Substitutions in a nanobody designed against a dinitrogenase iron-molybdenum cofactor protein

The target was a dinitrogenase iron-molybdenum cofactor protein, or possibly one domain of it, with the sequence: MVRIAFASEESRGLDSRVSSHFGRCRYYIFVDVEDGEVKKVEVKENPYFDSHIPGAVPQFIAGEGADVIIAGSMGPRAVDWFMRLGVKPVVGVTGRIRDILNDYLSGRLEVTEPRGYRRRPEGFWY

The starting nanobody, numbered sequentially along its chain, was: QVQLVESGGGSVQAGGSLRLSCVASGDIRNIVVLGWFRQAPGKEREGVAALVKAFGTTYYADSVKGRFTVSLDNAKNTVYLQMNSLKPEDTALYYCAARKLTRPGGRLADAYIYWGQGTQVTVSA

The predicted pose of the binder on its target:
């Protein structure tokens, strides 16, 4: 089972759009994928929406059991926090969470990795 | 460890049809995508078709759209490729592939691809 967190300004589950920023969003959408199926979708409010405490959001996301965090952007310090907490950051995405999840699972989404990774070509399965 | 075994390859005339099968076995938990690749002599391996289990979304290479259909029998852990209106340029070794999404102990979540040994498809003019 892999638990994927999406930053979002909306509380509409998989129909929500991903937020442009991982930590300045109102909601996180948590999606549990097990045996290739979506088993659970949870919407949680960002407890740090009105505060900017270093590491608080990464620790919240990790504390929720997320294995992956997906957002439009995050800074290098946030990437470092997530990596240390065992949460894989994925950035540079826009659109509906359902579509982004489908692209992520299929390898069509370019994955932003820590330094030393190469970006995968778009359309990995083509 | 995932084992993928293809079958159903063979020789047909142009315009004919074949159905490939791929049985997945072993540790098949957390497979997120099943699909087909092909490699013609002297060419690089290319994606042909894929099925994303979560939503049933299918993807096809432009060269096979409308002619090939990928499907899954989840109860049998078997992915199929129905190939219709076959052309000589479809001649290739066809591979089944599976993409797993896992979190191996203490490491970041990552995707792994498993491959079958391939089944030959030959389409004569």

All structures and changes in binding described here came from computational prediction, and none was measured.

In the first step, T102S+D110Y in the nanobody's CDR3 weakened predicted binding. T102 had only grazed target V2, whereas D110 had formed a salt bridge with target K88, and neither replacement kept a steady contact. Binder I31, V33 and R99 also lost interactions, suggesting a wider shift that could not be assigned to either substitution alone. The starting design remained the template.

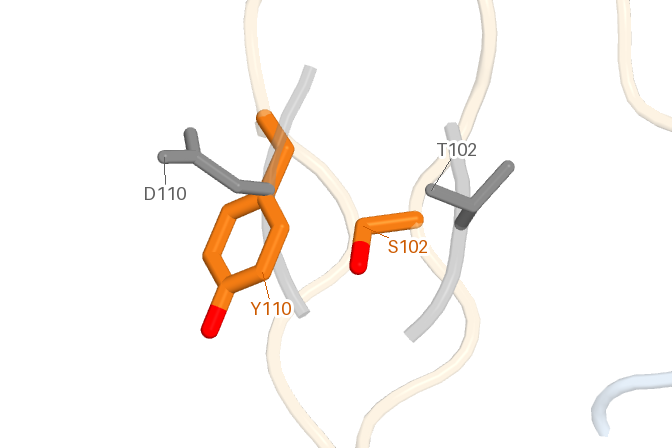
T102S+D110Y, with the old binder laid onto the new pose, old side chains in gray and new ones in orange; target residues, blue in the close-ups, are too distant to be drawn here. The close-ups each come from a single predicted structure, whose polar contacts are dashed; the text counts only contacts that most of the models share.

A98S+D110Q left predicted binding essentially unchanged. S98 brushed target W125 as the alanine had, while Q110 gave up the salt bridge to target K88 without replacing it. That charge pair therefore appeared dispensable, and its loss was unlikely to explain the previous result. Neither substitution was kept.

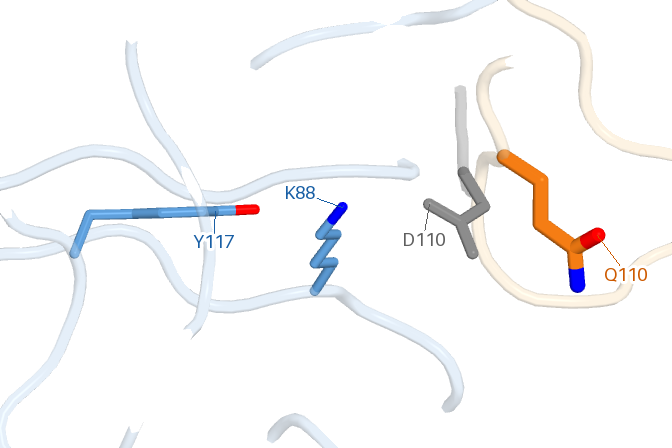
D110Q, with target K88 and Y117.

V52G+A109W outperformed the template in silico and replaced it. In CDR2, glycine removed the marginal contacts of V52 with target N102, L105 and S106. In CDR3, W109 retained the alanine's backbone hydrogen bond to target K88, packed against target V2 and D67, and hydrogen bonded to D67. An indole offers both a broad surface and a hydrogen bond donor, which plausibly suited this mixed nonpolar and acidic patch, although the step did not separate the two substitutions. Elsewhere, binder V32 and R99 gained packing, while T57 and L101 lost contacts.

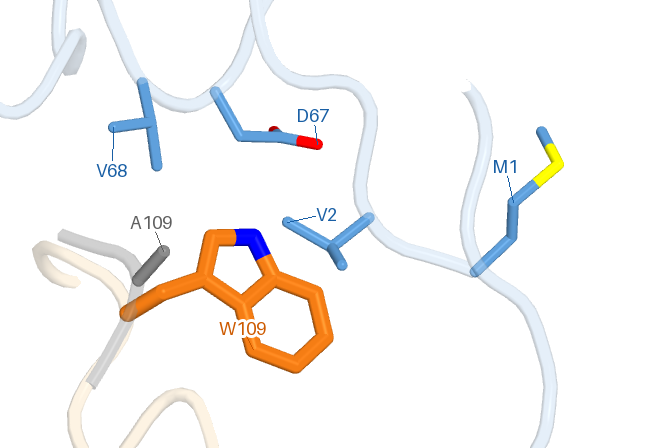
A109W, with target M1, V2, D67 and V68.

Predicted binding was far weaker with N30H+F55Y, and the pair was discarded. In the template, N30 of CDR1 hydrogen bonded with target D35, and F55 of CDR2 lay against target L14, V38, R98, L101 and N102. The variant could not be placed reliably on the target. A hydroxyl may have been unwelcome in that largely nonpolar patch, or histidine may have fitted poorly beside D35.

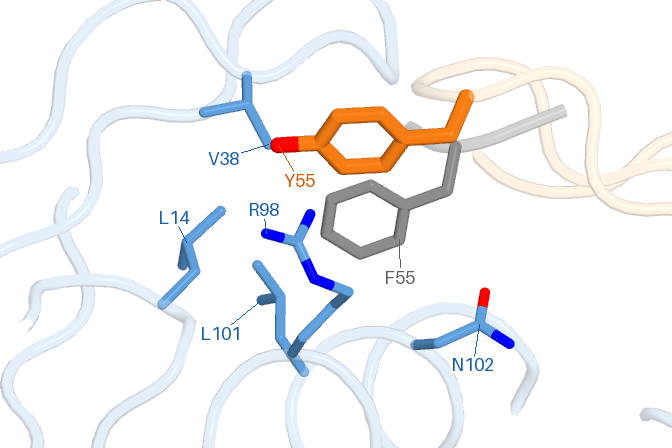
F55Y laid onto the earlier design's pose, with target L14, V38, R98, L101 and N102.

F55R alone also underperformed by a wide margin in silico and was dropped. No dependable binding arrangement emerged. Arginine would have brought a positive charge among target L14, V38 and L101 and close to target R98, so the position probably needed a nonpolar side chain.

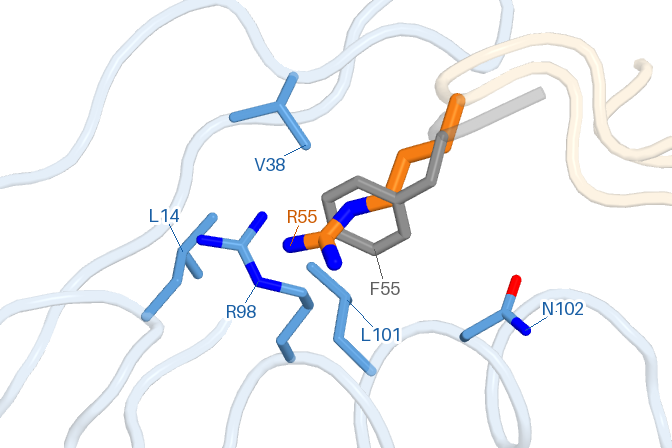
F55R laid onto the earlier design's pose, with target L14, V38, R98, L101 and N102.

The next step, V32I+Y59F, made predicted binding much weaker, and the template stood. V32 in CDR1 had rested against target G36 and L105, while Y59 in CDR2 had hydrogen bonded to target N102 and touched target R108. Crowding by the larger isoleucine and loss of the tyrosine hydroxyl were both possible causes, but the modelled complex was too uncertain to distinguish them.

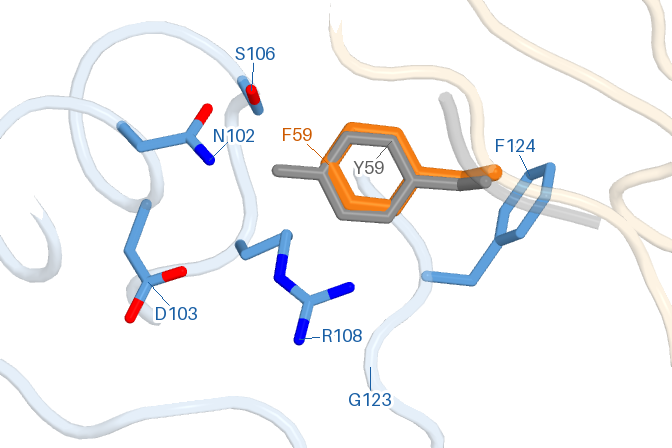
Y59F, with target N102, D103, S106, R108, G123 and F124.

F55N+R99H greatly underperformed the template in silico and was set aside. Asparagine put a small polar group where F55 had made nonpolar contacts. Histidine shortened the CDR3 arginine that had hydrogen bonded to the backbone of target L105 and lain along target S106, G107 and W125. Either change could have been damaging, and the variant yielded no trustworthy complex to examine.

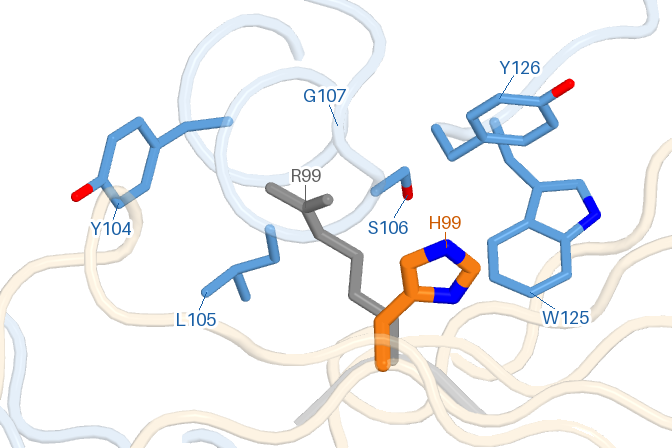
R99H laid onto the earlier design's pose, with target Y104, L105, S106, G107, W125 and Y126.

With F55L+L108F, predicted binding was stronger, and both substitutions entered the template. L55 kept its position nonpolar, although of the phenylalanine's partners it retained only target R98. In CDR3, F108 met the same target residues as the leucine had: M83, G86, V87 and K88. Its flat ring may have covered that surface more fully, but the contacts alone did not explain the gain. Binder T57 regained its packing against target N102, while V32 and R99 lost some of theirs.

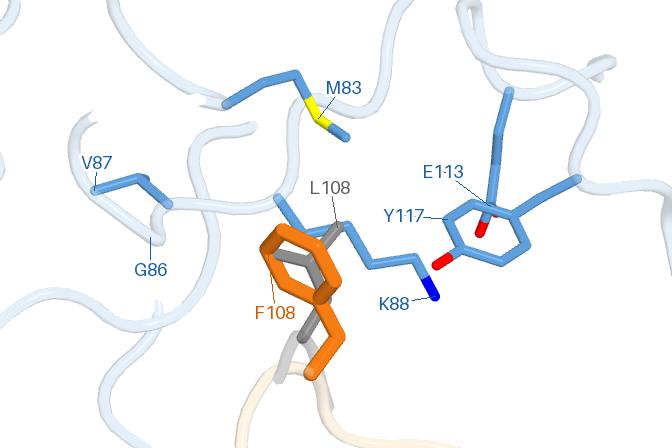
L108F, with target M83, G86, V87, K88, E113 and Y117.

V33Q+L55F gave far weaker predicted binding and was rejected. V33 in CDR1 had sat against target S106 and F124, and L55 against target R98, but the variant found no convincing placement. Because earlier templates had accommodated F55, suspicion fell on the longer, polar glutamine.

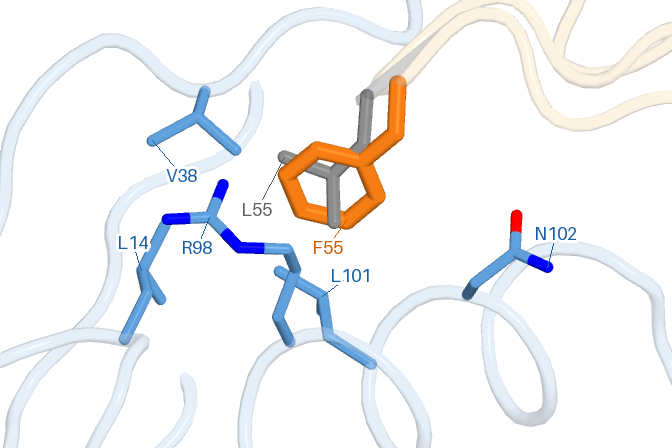
L55F in the V33Q+L55F variant, with target L14, V38, R98, L101 and N102.

On its own, L55F performed on a par with the template in silico, so L55 was retained. The ring recovered contacts with target L14, V38, L101 and N102 without a net benefit, indicating that either hydrophobic residue would serve. This pointed to L108F as the source of the gain from F55L+L108F.

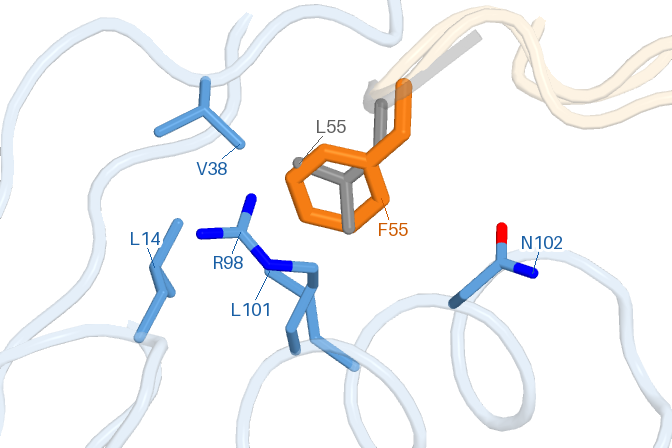
L55F alone, with target L14, V38, R98, L101 and N102.

The single substitution V33Q sharply weakened predicted binding and was not adopted. The valine's packing against target S106 and F124 gave way to a poorly defined complex. Glutamine was thus enough to account for the result of V33Q+L55F, probably because a compact nonpolar side chain fitted beside the target's aromatic ring better than a flexible amide.

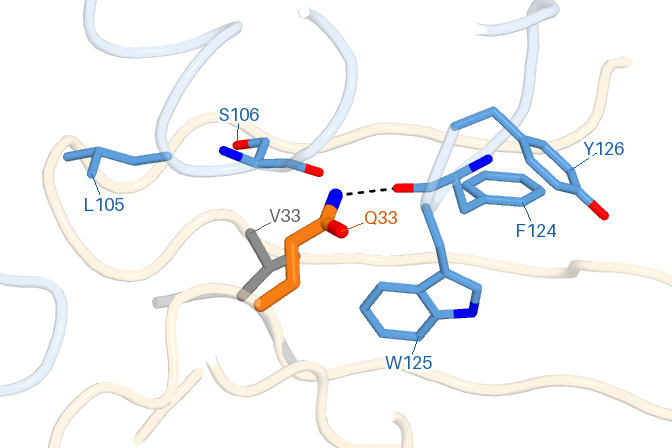
V33Q, with target L105, S106, F124, W125 and Y126.

R99N underperformed severely in silico, leaving the template unchanged. Asparagine preserved the hydrogen bond to the backbone of target L105 and the contact with target F124, but lost the packing against target S106. It also removed a positive charge near target R120, and binder D110 gained a salt bridge to target R119, both ordinarily favorable changes. The arginine's reach may have mattered, although the contacts did not account for so large a loss.

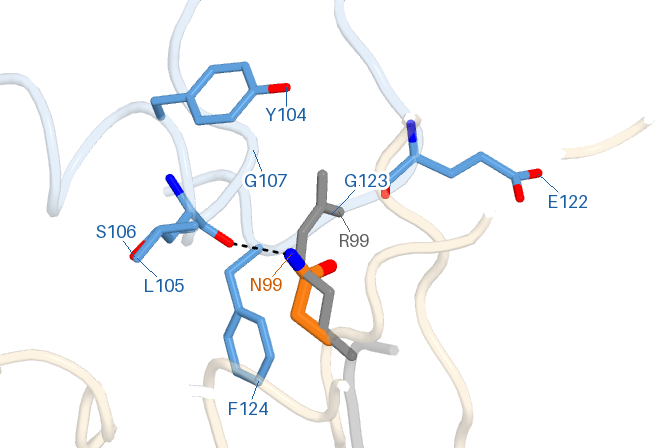
R99N, with target Y104, L105, S106, G107, E122, G123 and F124.

Predicted binding was weaker for V33Q+A97I, which was not carried forward. Q33 still touched target S106 but no longer F124, and I97 in CDR3 lost the alanine's contact with that same ring. Both small residues seemed better suited to accommodating it. Why the penalty was milder than for V33Q alone remained unclear.

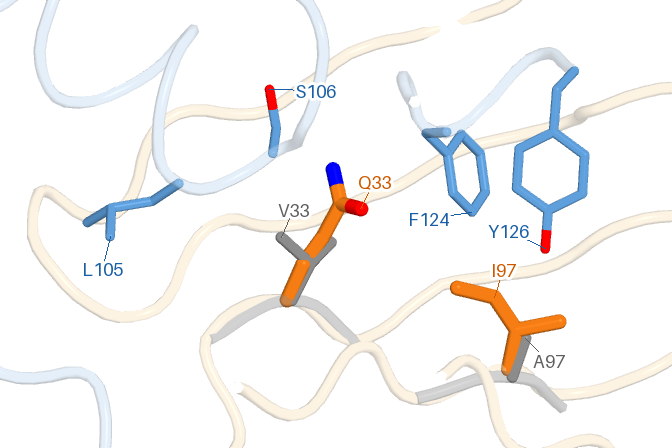
V33Q+A97I, with target L105, S106, F124 and Y126.

G52V, which restored the starting residue, strengthened predicted binding and joined the template. Glycine had made no steady contact, whereas valine packed against target L105 and may also have stiffened CDR2. The result implied that the earlier gain from V52G+A109W had come from the tryptophan.

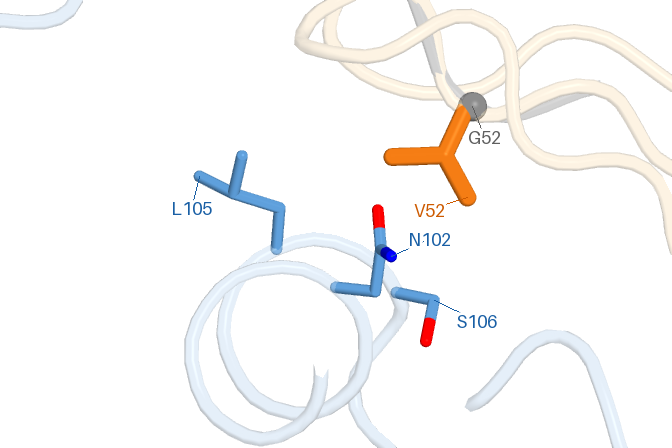
G52V, with target N102, L105 and S106.

A54G in CDR2 underperformed the template in silico and was not kept. The backbone hydrogen bond to target G36 survived, and binder L55 even gained contact with target V38, so lost contacts offered no explanation. Glycine may have made the loop more flexible and therefore more costly to order against the target.

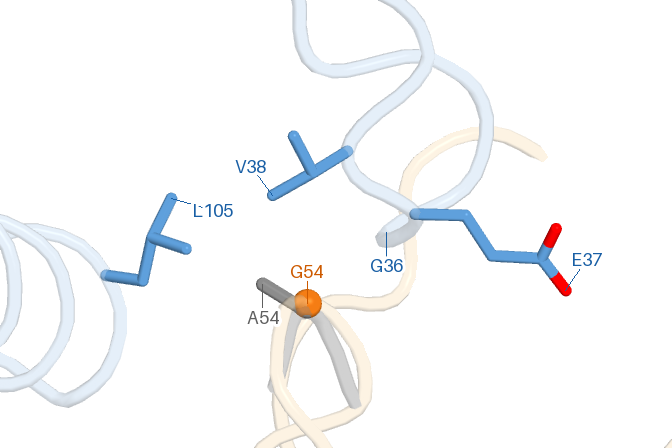
A54G, with target G36, E37, V38 and L105.

The best design overall carried F55L+L108F+A109W, and its predicted binding was far stronger than that of the starting nanobody. Its sequence was: QVQLVESGGGSVQAGGSLRLSCVASGDIRNIVVLGWFRQAPGKEREGVAALVKALGTTYYADSVKGRFTVSLDNAKNTVYLQMNSLKPEDTALYYCAARKLTRPGGRFWDAYIYWGQGTQVTVSA

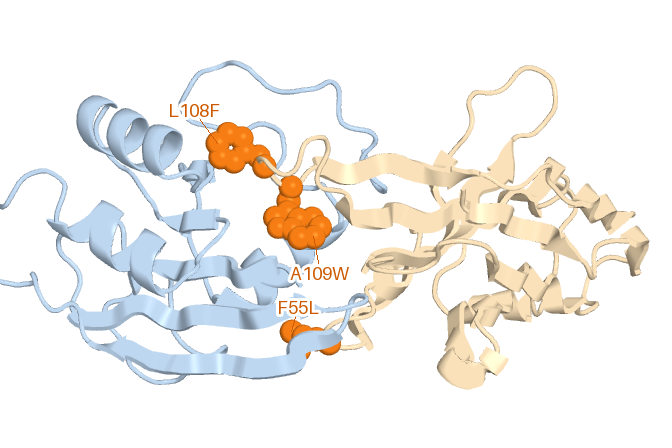
The final complex, with the target in pale blue, the binder in pale orange and the side chains of F55L+L108F+A109W as orange spheres.

Taken together, the predictions favored large aromatic residues in CDR3: phenylalanine at 108 against target M83 and G86 to K88, and tryptophan at 109 against target M1, V2 and D67. Around target L105 and S106, they favored compact valines at binder positions 33 and 52 and a long arginine at 99. Binder position 55 suited leucine or phenylalanine near target L14 and R98, and alanine was preferred to glycine at 54, where the backbone paired with target G36.

The predictions disfavored arginine at binder position 55, glutamine at 33, asparagine at 99 and glycine at 52 or 54. Other polar residues at 55 and changes to binder N30, V32 or Y59 also warranted caution, although these were tested only in pairs. The salt bridge from binder D110 appeared optional, and the modelled gains came mainly from fitting nonpolar side chains to the target's surface.